# An antibody Fv at the surface of the molybdopterin synthase sulfur carrier subunit

The starting design is an antibody Fv modelled against a bacterial molybdopterin synthase sulfur carrier subunit, where it covers a mostly helical surface and reaches the C-terminal tail. All structures and binding outcomes here are computed, not measured.

Target: MQIQVHFYSYFKDLTGCTDTIETLTDGSTIDTLLKQLIERFPKLGGMQNSTLIAVGVEYQGRSYVLKAGDQVSLFPPVQGG

Starting design: VH: QITLKESGPTLVKPTQTLTLTCTVSGFSLTDAFVNWIRQPPGKALEWLGVIFYRGYTYYNAAFMSRLTITKDNSKNQVVLTMNNMDPVDTATYYCARDPPYASPFGLDYWGQGTLVTVSS VL: DIQMTQSPSSLSASVGDRVTITCKASQDVRDILAWYQQKPGKAPKLLIYDASNRHTGVPDRFSGSGYGTDFTFTISSLQPEDIATYFCQQDFRLPYTFGQGTKLEIK

Predicted starting complex, target first:
Amino acid sequence: MQIQVHFYSYFKDLTGCTDTIETLTDGSTIDTLLKQLIERFPKLGGMQNSTLIAVGVEYQGRSYVLKAGDQVSLFPPVQGG
Amino acid sequence: QITLKESGPTLVKPTQTLTLTCTVSGFSLTDAFVNWIRQPPGKALEWLGVIFYRGYTYYNAAFMSRLTITKDNSKNQVVLTMNNMDPVDTATYYCARDPPYASPFGLDYWGQGTLVTVSS
Amino acid sequence: DIQMTQSPSSLSASVGDRVTITCKASQDVRDILAWYQQKPGKAPKLLIYDASNRHTGVPDRFSGSGYGTDFTFTISSLQPEDIATYFCQQDFRLPYTFGQGTKLEIK
Repeated sequence: MQIQVHFYSYFKDLTGCTDTIETLTDGSTIDTLLKQLIERFPKLGGMQNSTLIAVGVEYQGRSYVLKAGDQVSLFPPVQGG
Repeated sequence: QITLKESGPTLVKPTQTLTLTCTVSGFSLTDAFVNWIRQPPGKALEWLGVIFYRGYTYYNAAFMSRLTITKDNSKNQVVLTMNNMDPVDTATYYCARDPPYASPFGLDYWGQGTLVTVSS
Repeated sequence: DIQMTQSPSSLSASVGDRVTITCKASQDVRDILAWYQQKPGKAPKLLIYDASNRHTGVPDRFSGSGYGTDFTFTISSLQPEDIATYFCQQDFRLPYTFGQGTKLEIK
């Protein structure tokens, strides 16, 4: 299945792109997607624990099972003191 | 040839604002991140912050309240501004290149550094 | 924040000796770990990136290894010009952090 991924804020700079399409085995979770993205974009790896993840317009956890055509958005945390 | 060079005042009084300019050559500020690092005399390196391609920044939390990093891509300049300087801020200040994401190198080119002394 | 702890803080060795410096990360940084040489009065110079890769122009007596939290930097045969302070740095997760440094002297 194909999943569209959108990068926000400085995640665009860490990946060098605004978005990407990832191919995953059917039934894969957000956690599987993140692991695959970190393999392609190593500079994302350290930010994974603080990344906010949305599918469509709703935030989801890493155990969420993706469906073909899902739109996944990755947001860095707001930097605060 | 890739170069970075820090310029600005070498002496600052307590409470004043420090402004340092990093001038880069041999690469574009749209193709690399620029980091600022400082080193107090005889002490370890302290990472201050980074400015990314699109001008987003990330700062060390210890300095975040008084630190600003900006850039002008057309002038090949990155500017560090640090408010409310104190004698403990006496250090050599460096700018350094963080290469493109597709080549995950460390900080591969550094400026020569500029010593900033904060005293009355 | 990921803390980087180097060992030893300083050491003295003779020309021709094998020198080993270690760096421990408080959290997993994979292999995204760099080593720098800083000679007195000079800016740091990148020697090793991604734990084990020599930067361009770095002599092959310098090497690095490790993955995760435990990293080793080695000079296989110490030369007089290797007098410097050596730093590790993780650039895996913001904020980037440096080890405290290891001062190397020749006896």

Binder residues carry the prefix H: (heavy chain) or L: (light chain), and unprefixed residues belong to the target. Numbering is sequential along each chain.

CDR-H2 lies across the region from S9 to L14, with a salt bridge from H:R54 to D13, and extends to Q79 in the tail. In CDR-H3, H:Y101 rests against L14, T15 and G16, while H:D98 pairs with K43. CDR-L3 covers G45, G46 and M47. Each candidate is built on the best design so far, and its substitutions are carried forward only if it ranks higher.

## CDR-H2, CDR-H3 and the light-chain edge

Candidate 1 carries H:Y53P/L:F92Y, which the model suggests leaves affinity about where it was. H:P53 still lies against D13 but lacks the backbone hydrogen bond made by the tyrosine. L:Y92 only grazes I38, P42, G45 and G46, whereas the phenylalanine sat against both glycines. Elsewhere, H:Y58 trades Y10 for M47, L:R30 gains E39, and contacts with S9 and G80 lapse. Gains and losses may cancel, and the starting design stays.

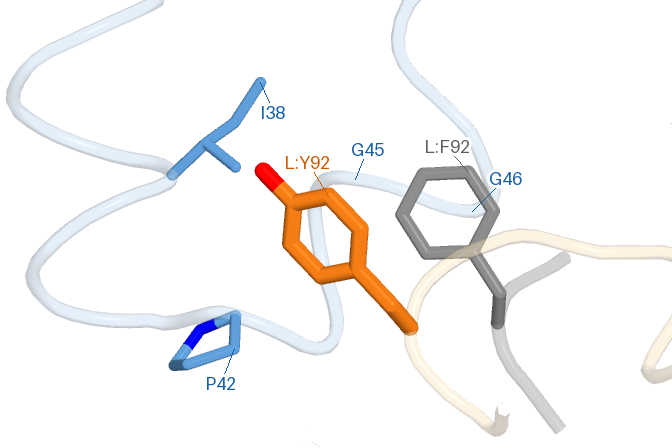
L:F92Y is shown with the old side chain in gray, the new one in orange, and target residues I38, P42, G45 and G46 in blue. The close-ups each come from a single predicted structure, whose polar contacts are dashed; the text goes by what most predictions agree on, which may be fewer bonds.

Candidate 2, with H:Y58G/L:F92N in place, is predicted to bind less well. H:Y58 had spanned Y10 and Q79, and L:F92 had covered G45 and G46. The variant cannot be placed reliably, so its contacts are unknown. Glycines expose flat backbone that suits an aromatic ring, and losing either that cover or the tyrosine's packing could be costly.

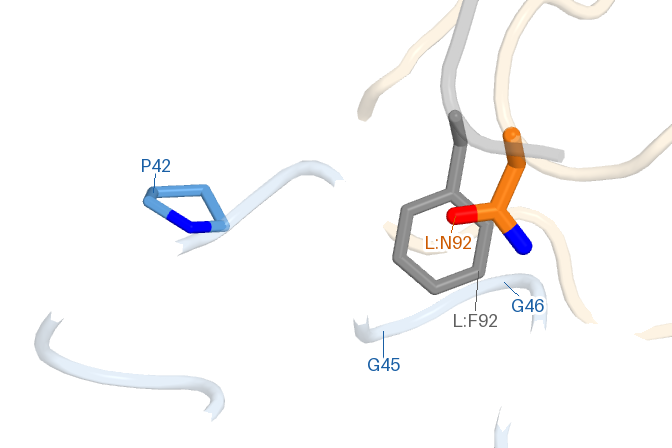
L:F92N is shown beside target residues P42, G45 and G46.

Candidate 3, H:R54G/H:Y58G, seems in the model to disfavor complex formation relative to the starting design. No dependable pose emerges, but glycines can supply neither the arginine's salt bridge to D13 nor the tyrosine's packing, and they may loosen CDR-H2. Both candidates containing H:Y58G rank lower, although neither isolates it.

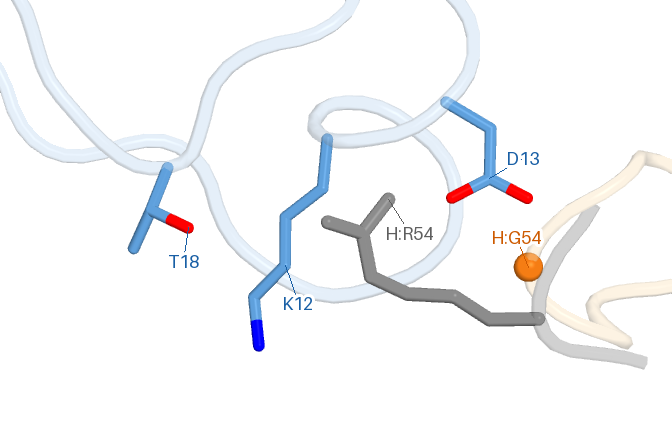
H:R54G is laid onto the earlier design's pose, with target residues K12, D13 and T18.

Candidate 4 introduces H:Y101I/L:F92M, and the predicted consequence is weakened binding. H:Y101 had contacted L14, T15, G16, F41 and K43 and hydrogen-bonded to the T15 backbone. Isoleucine is shorter and has no hydroxyl, while methionine replaces the flat ring over the glycines with a flexible chain. Either could matter, but the new arrangement is uncertain.

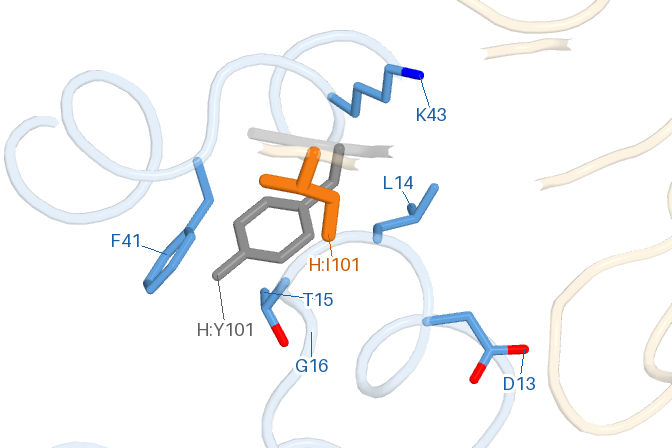
H:Y101I is shown among target residues D13, L14, T15, G16, F41 and K43.

Candidate 5, H:Y53P/L:R30I, is flagged for a possible loss of predicted affinity. H:Y53 had engaged D13, and L:R30 had lightly brushed I38, E39 and P42. The variant's own pose is unresolved. Because the proline was tolerated in candidate 1, suspicion falls on removing a positive charge near E39, though this remains an inference.

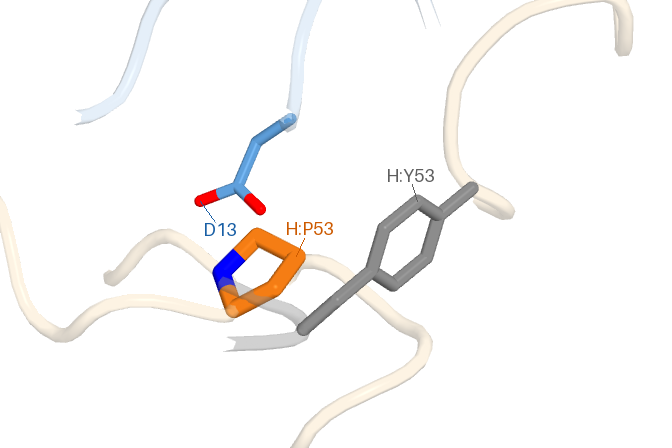
H:Y53P is shown next to target residue D13.

Candidate 6 combines H:Y56W/L:R93S, and the model suggests essentially unchanged affinity. H:W56 covers S9 and Y10 as the tyrosine did, so this site appears to accept a larger ring. L:S93 keeps the arginine's contact with G46 and adds a hydrogen bond to its backbone. The starting design remains the best so far.

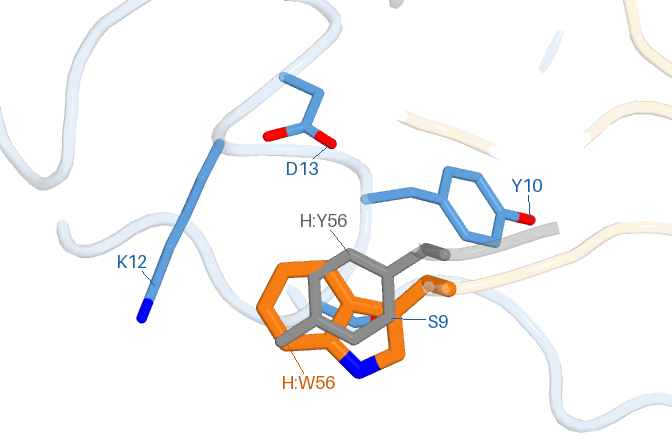
H:Y56W is shown with target residues S9, Y10, K12 and D13.

Candidate 7, bearing L:D31Y/L:R93S, is expected to bind the target better. L:D31 had no persistent contact, and L:Y31 just reaches P42. L:S93 lies against G46, as the arginine did. These small differences do not readily explain the gain. The comparison with candidate 6 points tentatively to L:D31Y, but the serine has a different partner there. Both substitutions are carried forward.

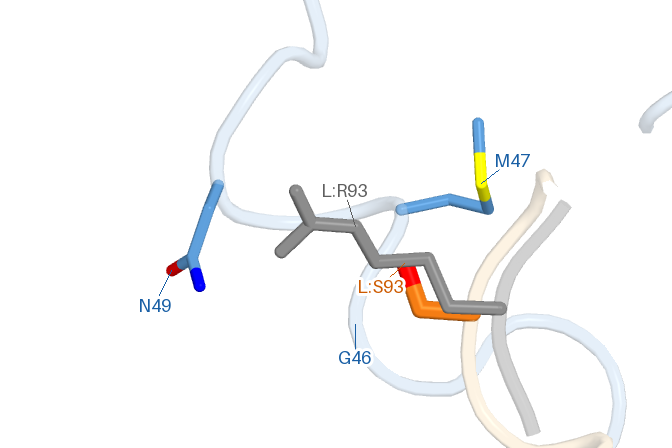
L:R93S is shown near target residues G46, M47 and N49.

## Around D13 and the C-terminal tail

Candidate 8, H:R54Q/H:Y59T, is predicted to disfavor complex formation relative to candidate 7. H:Q54 keeps the backbone hydrogen bond to D13 but replaces the salt bridge and packing with a neutral hydrogen bond. H:T59 preserves the backbone bond to Q79. The lost charge pair is the likelier cause, even though the arginine had sat close to the similarly charged K12.

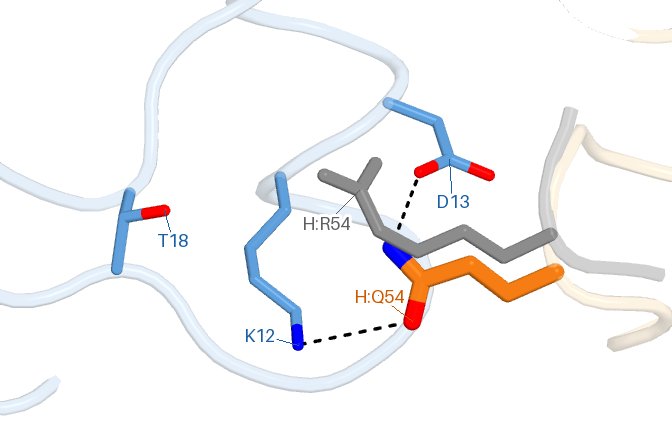
H:R54Q is shown with target residues K12, D13 and T18.

Candidate 9 introduces H:Y53P/H:P99W, with strengthened binding as the computed consequence. H:P53 again retains packing against D13 without the backbone hydrogen bond. H:W99 makes no stable target contact, whereas H:P99 had a backbone bond to K43, and H:R54 now also leans on K12. The contacts account poorly for the improvement, which might instead reflect altered loop shapes. This becomes the best design so far.

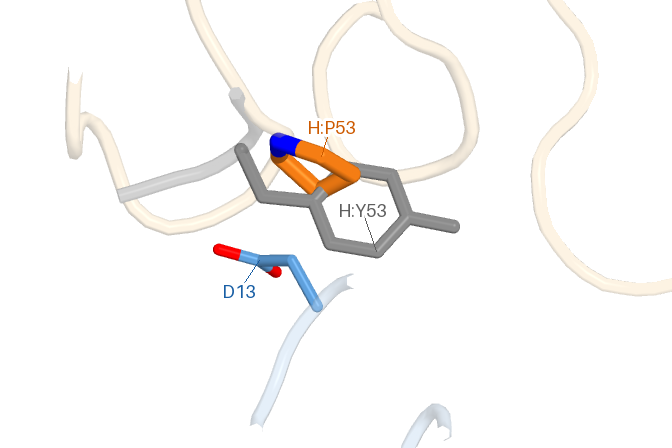
H:Y53P is shown alongside target residue D13.

Candidate 10, H:Y59W/L:L94W, is flagged for a large loss of predicted affinity. H:Y59 had held Q79 through a backbone hydrogen bond, and L:L94 had fitted against Y10 and M47. The model finds no trustworthy placement for the variant. Tryptophan may be too bulky for the leucine's site, although a contribution from the heavy chain cannot be excluded.

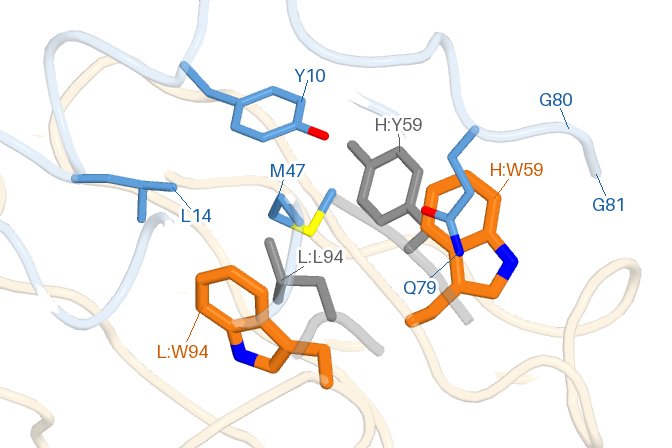
L:L94W and H:Y59W are shown with target residues Y10, L14, M47, Q79, G80 and G81.

Candidate 11 carries H:R54E/L:I32Y, which the model suggests leaves affinity far lower than before. H:R54 had paired with D13 and hydrogen-bonded to the K12 backbone, while L:I32 had rested on P42. The new contacts cannot be assigned, but glutamate would be expected to repel D13. That fits the lower ranking of the glycine and glutamine variants, and the larger L:Y32 may add crowding.

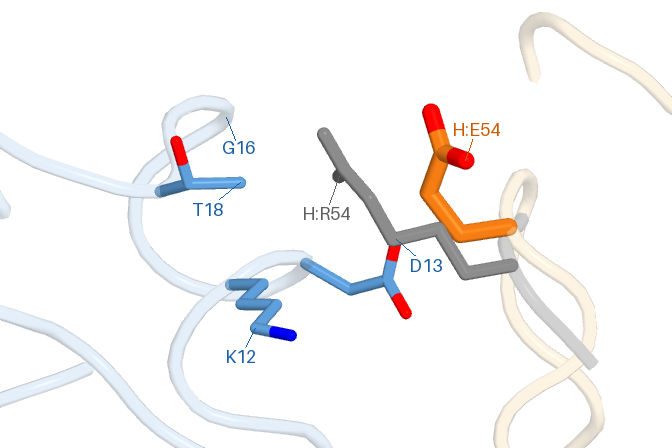
H:R54E is superimposed on the earlier design's pose, with target residues K12, D13, G16 and T18.

## L14 and the surface from P42 to G46

Candidate 12, with H:F33W/L:F92W in place, is predicted to bind about as well as candidate 9. H:W33 keeps the contact with L14 but loses D13, and L:W92 covers G45 and G46 as the phenylalanine did. H:Y58 gains M47 while L:L94 loses Y10. The larger rings appear tolerated without net benefit and are not retained.

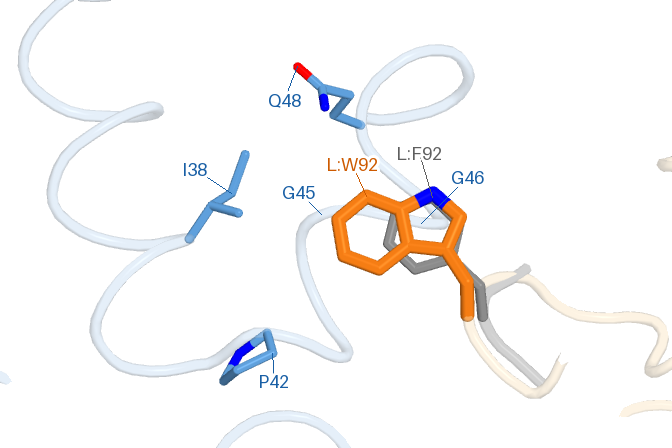
L:F92W is shown with target residues I38, P42, G45, G46 and Q48.

Candidate 13, H:T57N/L:Y96R, seems in the model to strongly disfavor complex formation relative to the best design so far. H:N57, like the threonine, only skims Q79. L:Y96 had hydrogen-bonded to K43, whereas L:R96 sets a positive charge beside that lysine, making repulsion the probable cause. Contacts with K12, P42 and G46 also lapse, and new ones, including backbone bonds to K43 and G46, apparently do not compensate.

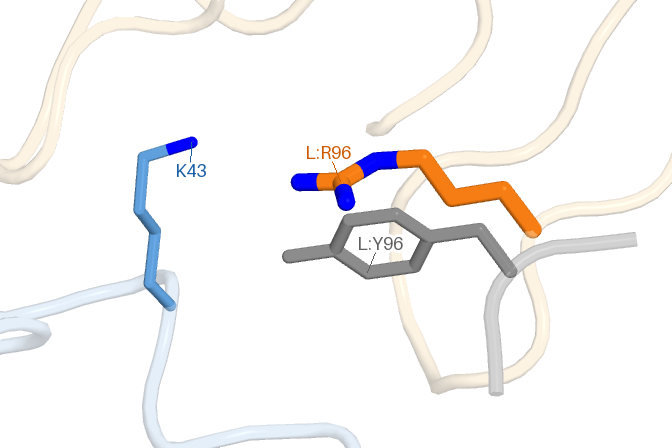
L:Y96R is shown beside target residue K43.

Candidate 14 introduces H:F105Y/L:F92Y, and the predicted result is stronger binding. Each substitution adds a hydroxyl to an existing ring. H:Y105 stays against K43 but leaves P42, while L:Y92 still covers both glycines and gains a hydrogen bond to the G45 backbone. That bond may help, although the same tyrosine did not form it in candidate 1. Both substitutions pass into the new best design.

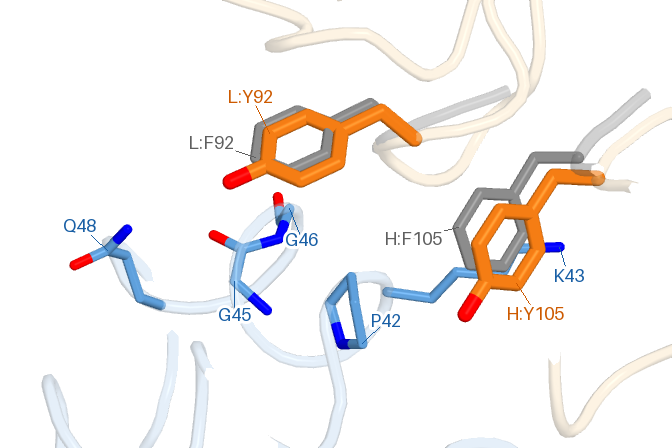
L:F92Y and H:F105Y are shown with target residues P42, K43, G45, G46 and Q48.

Candidate 15, H:F33A/L:Y92F, is flagged for a possible gain in predicted affinity. H:A33 gives up the ring's contacts with D13 and L14, and the restored L:F92 covers the glycines without the hydrogen bond, which therefore seems dispensable. Meanwhile H:F52 and H:Y101 pick up contact with L14, and H:Y56 hydrogen-bonds to K12. The smaller alanine may let neighboring rings settle closer, though its effect is not isolated. This candidate becomes the best so far.

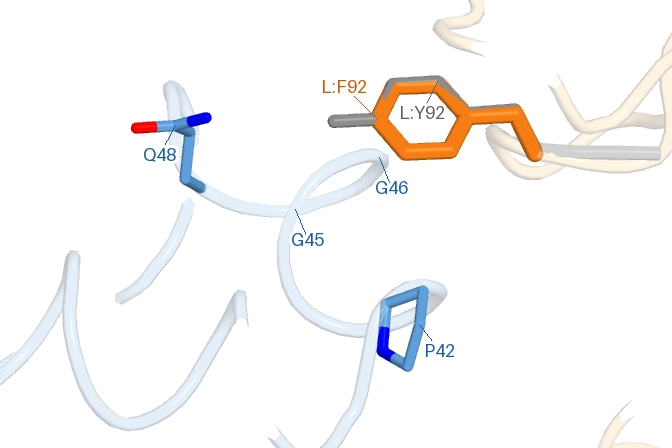
L:Y92F is shown near target residues P42, G45, G46 and Q48.

Candidate 16 combines H:W99P/L:D91Y, for which the model suggests much lower affinity. H:P99, like the tryptophan, makes only glancing contact with K43. L:D91 had held that lysine through a salt bridge and a backbone hydrogen bond, and L:Y91 makes neither. Packing by H:Y105 and L:I32 is also lost, along with the bond from H:Y56 to K12. Removing an acidic partner of K43 is the most plausible explanation, and neither substitution is kept.

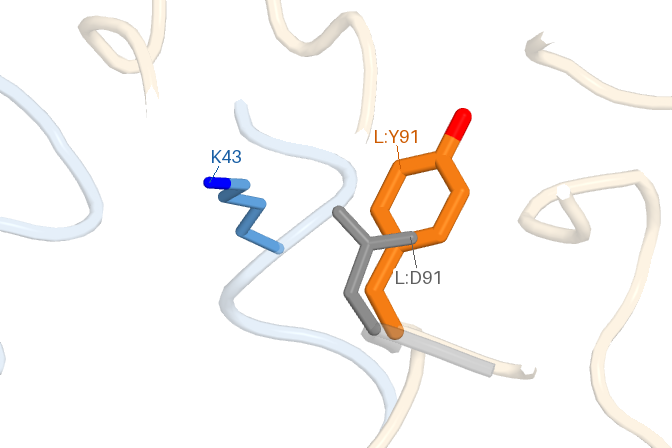
L:D91Y is shown next to target residue K43.

## The interface as a whole

The best design overall is candidate 15, which differs from the start by H:F33A/H:Y53P/H:P99W/H:F105Y/L:D31Y/L:R93S. It ranks far above the starting design in predicted binding, and its interface is modelled with confidence.

Final design: VH: QITLKESGPTLVKPTQTLTLTCTVSGFSLTDAAVNWIRQPPGKALEWLGVIFPRGYTYYNAAFMSRLTITKDNSKNQVVLTMNNMDPVDTATYYCARDWPYASPYGLDYWGQGTLVTVSS VL: DIQMTQSPSSLSASVGDRVTITCKASQDVRYILAWYQQKPGKAPKLLIYDASNRHTGVPDRFSGSGYGTDFTFTISSLQPEDIATYFCQQDFSLPYTFGQGTKLEIK

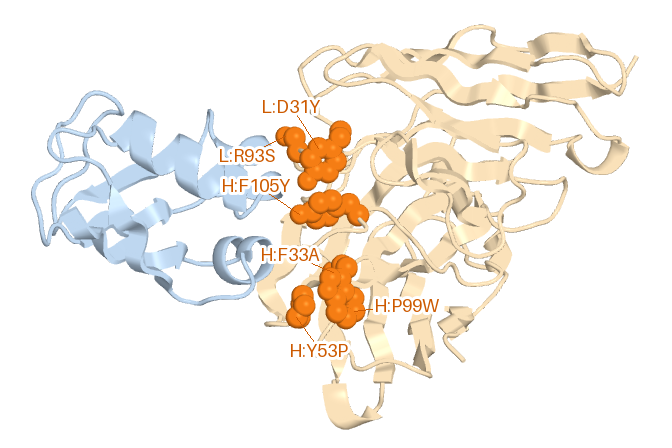
The whole final complex is shown with the target in pale blue, the binder in pale orange, and side chains that differ from the start as orange spheres.

The predictions favor a binder that complements two target charges. D13 is best served by arginine at H:54. K43 is served by the acids H:D98 and L:D91, a hydrogen bond from L:Y96 and an aromatic ring at H:105.

Around these anchors, the favored designs keep H:F52, H:Y58, H:Y101 and an aromatic residue at H:56 against the stretch from S9 to G16. They also place a ring at L:92 over G45 and G46, with moderately sized aliphatic residues at L:32 and L:94. A small residue at H:33, proline at H:53, tryptophan at H:99, tyrosine at L:31 and serine at L:93 all accompany predicted gains, but paired substitutions leave their individual contributions uncertain.

The predictions argue against placing a like charge beside D13 or K43, removing their salt-bridge partners, stripping the rings from H:58, H:101 or L:92, and crowding L:32 or L:94 with bulky aromatics.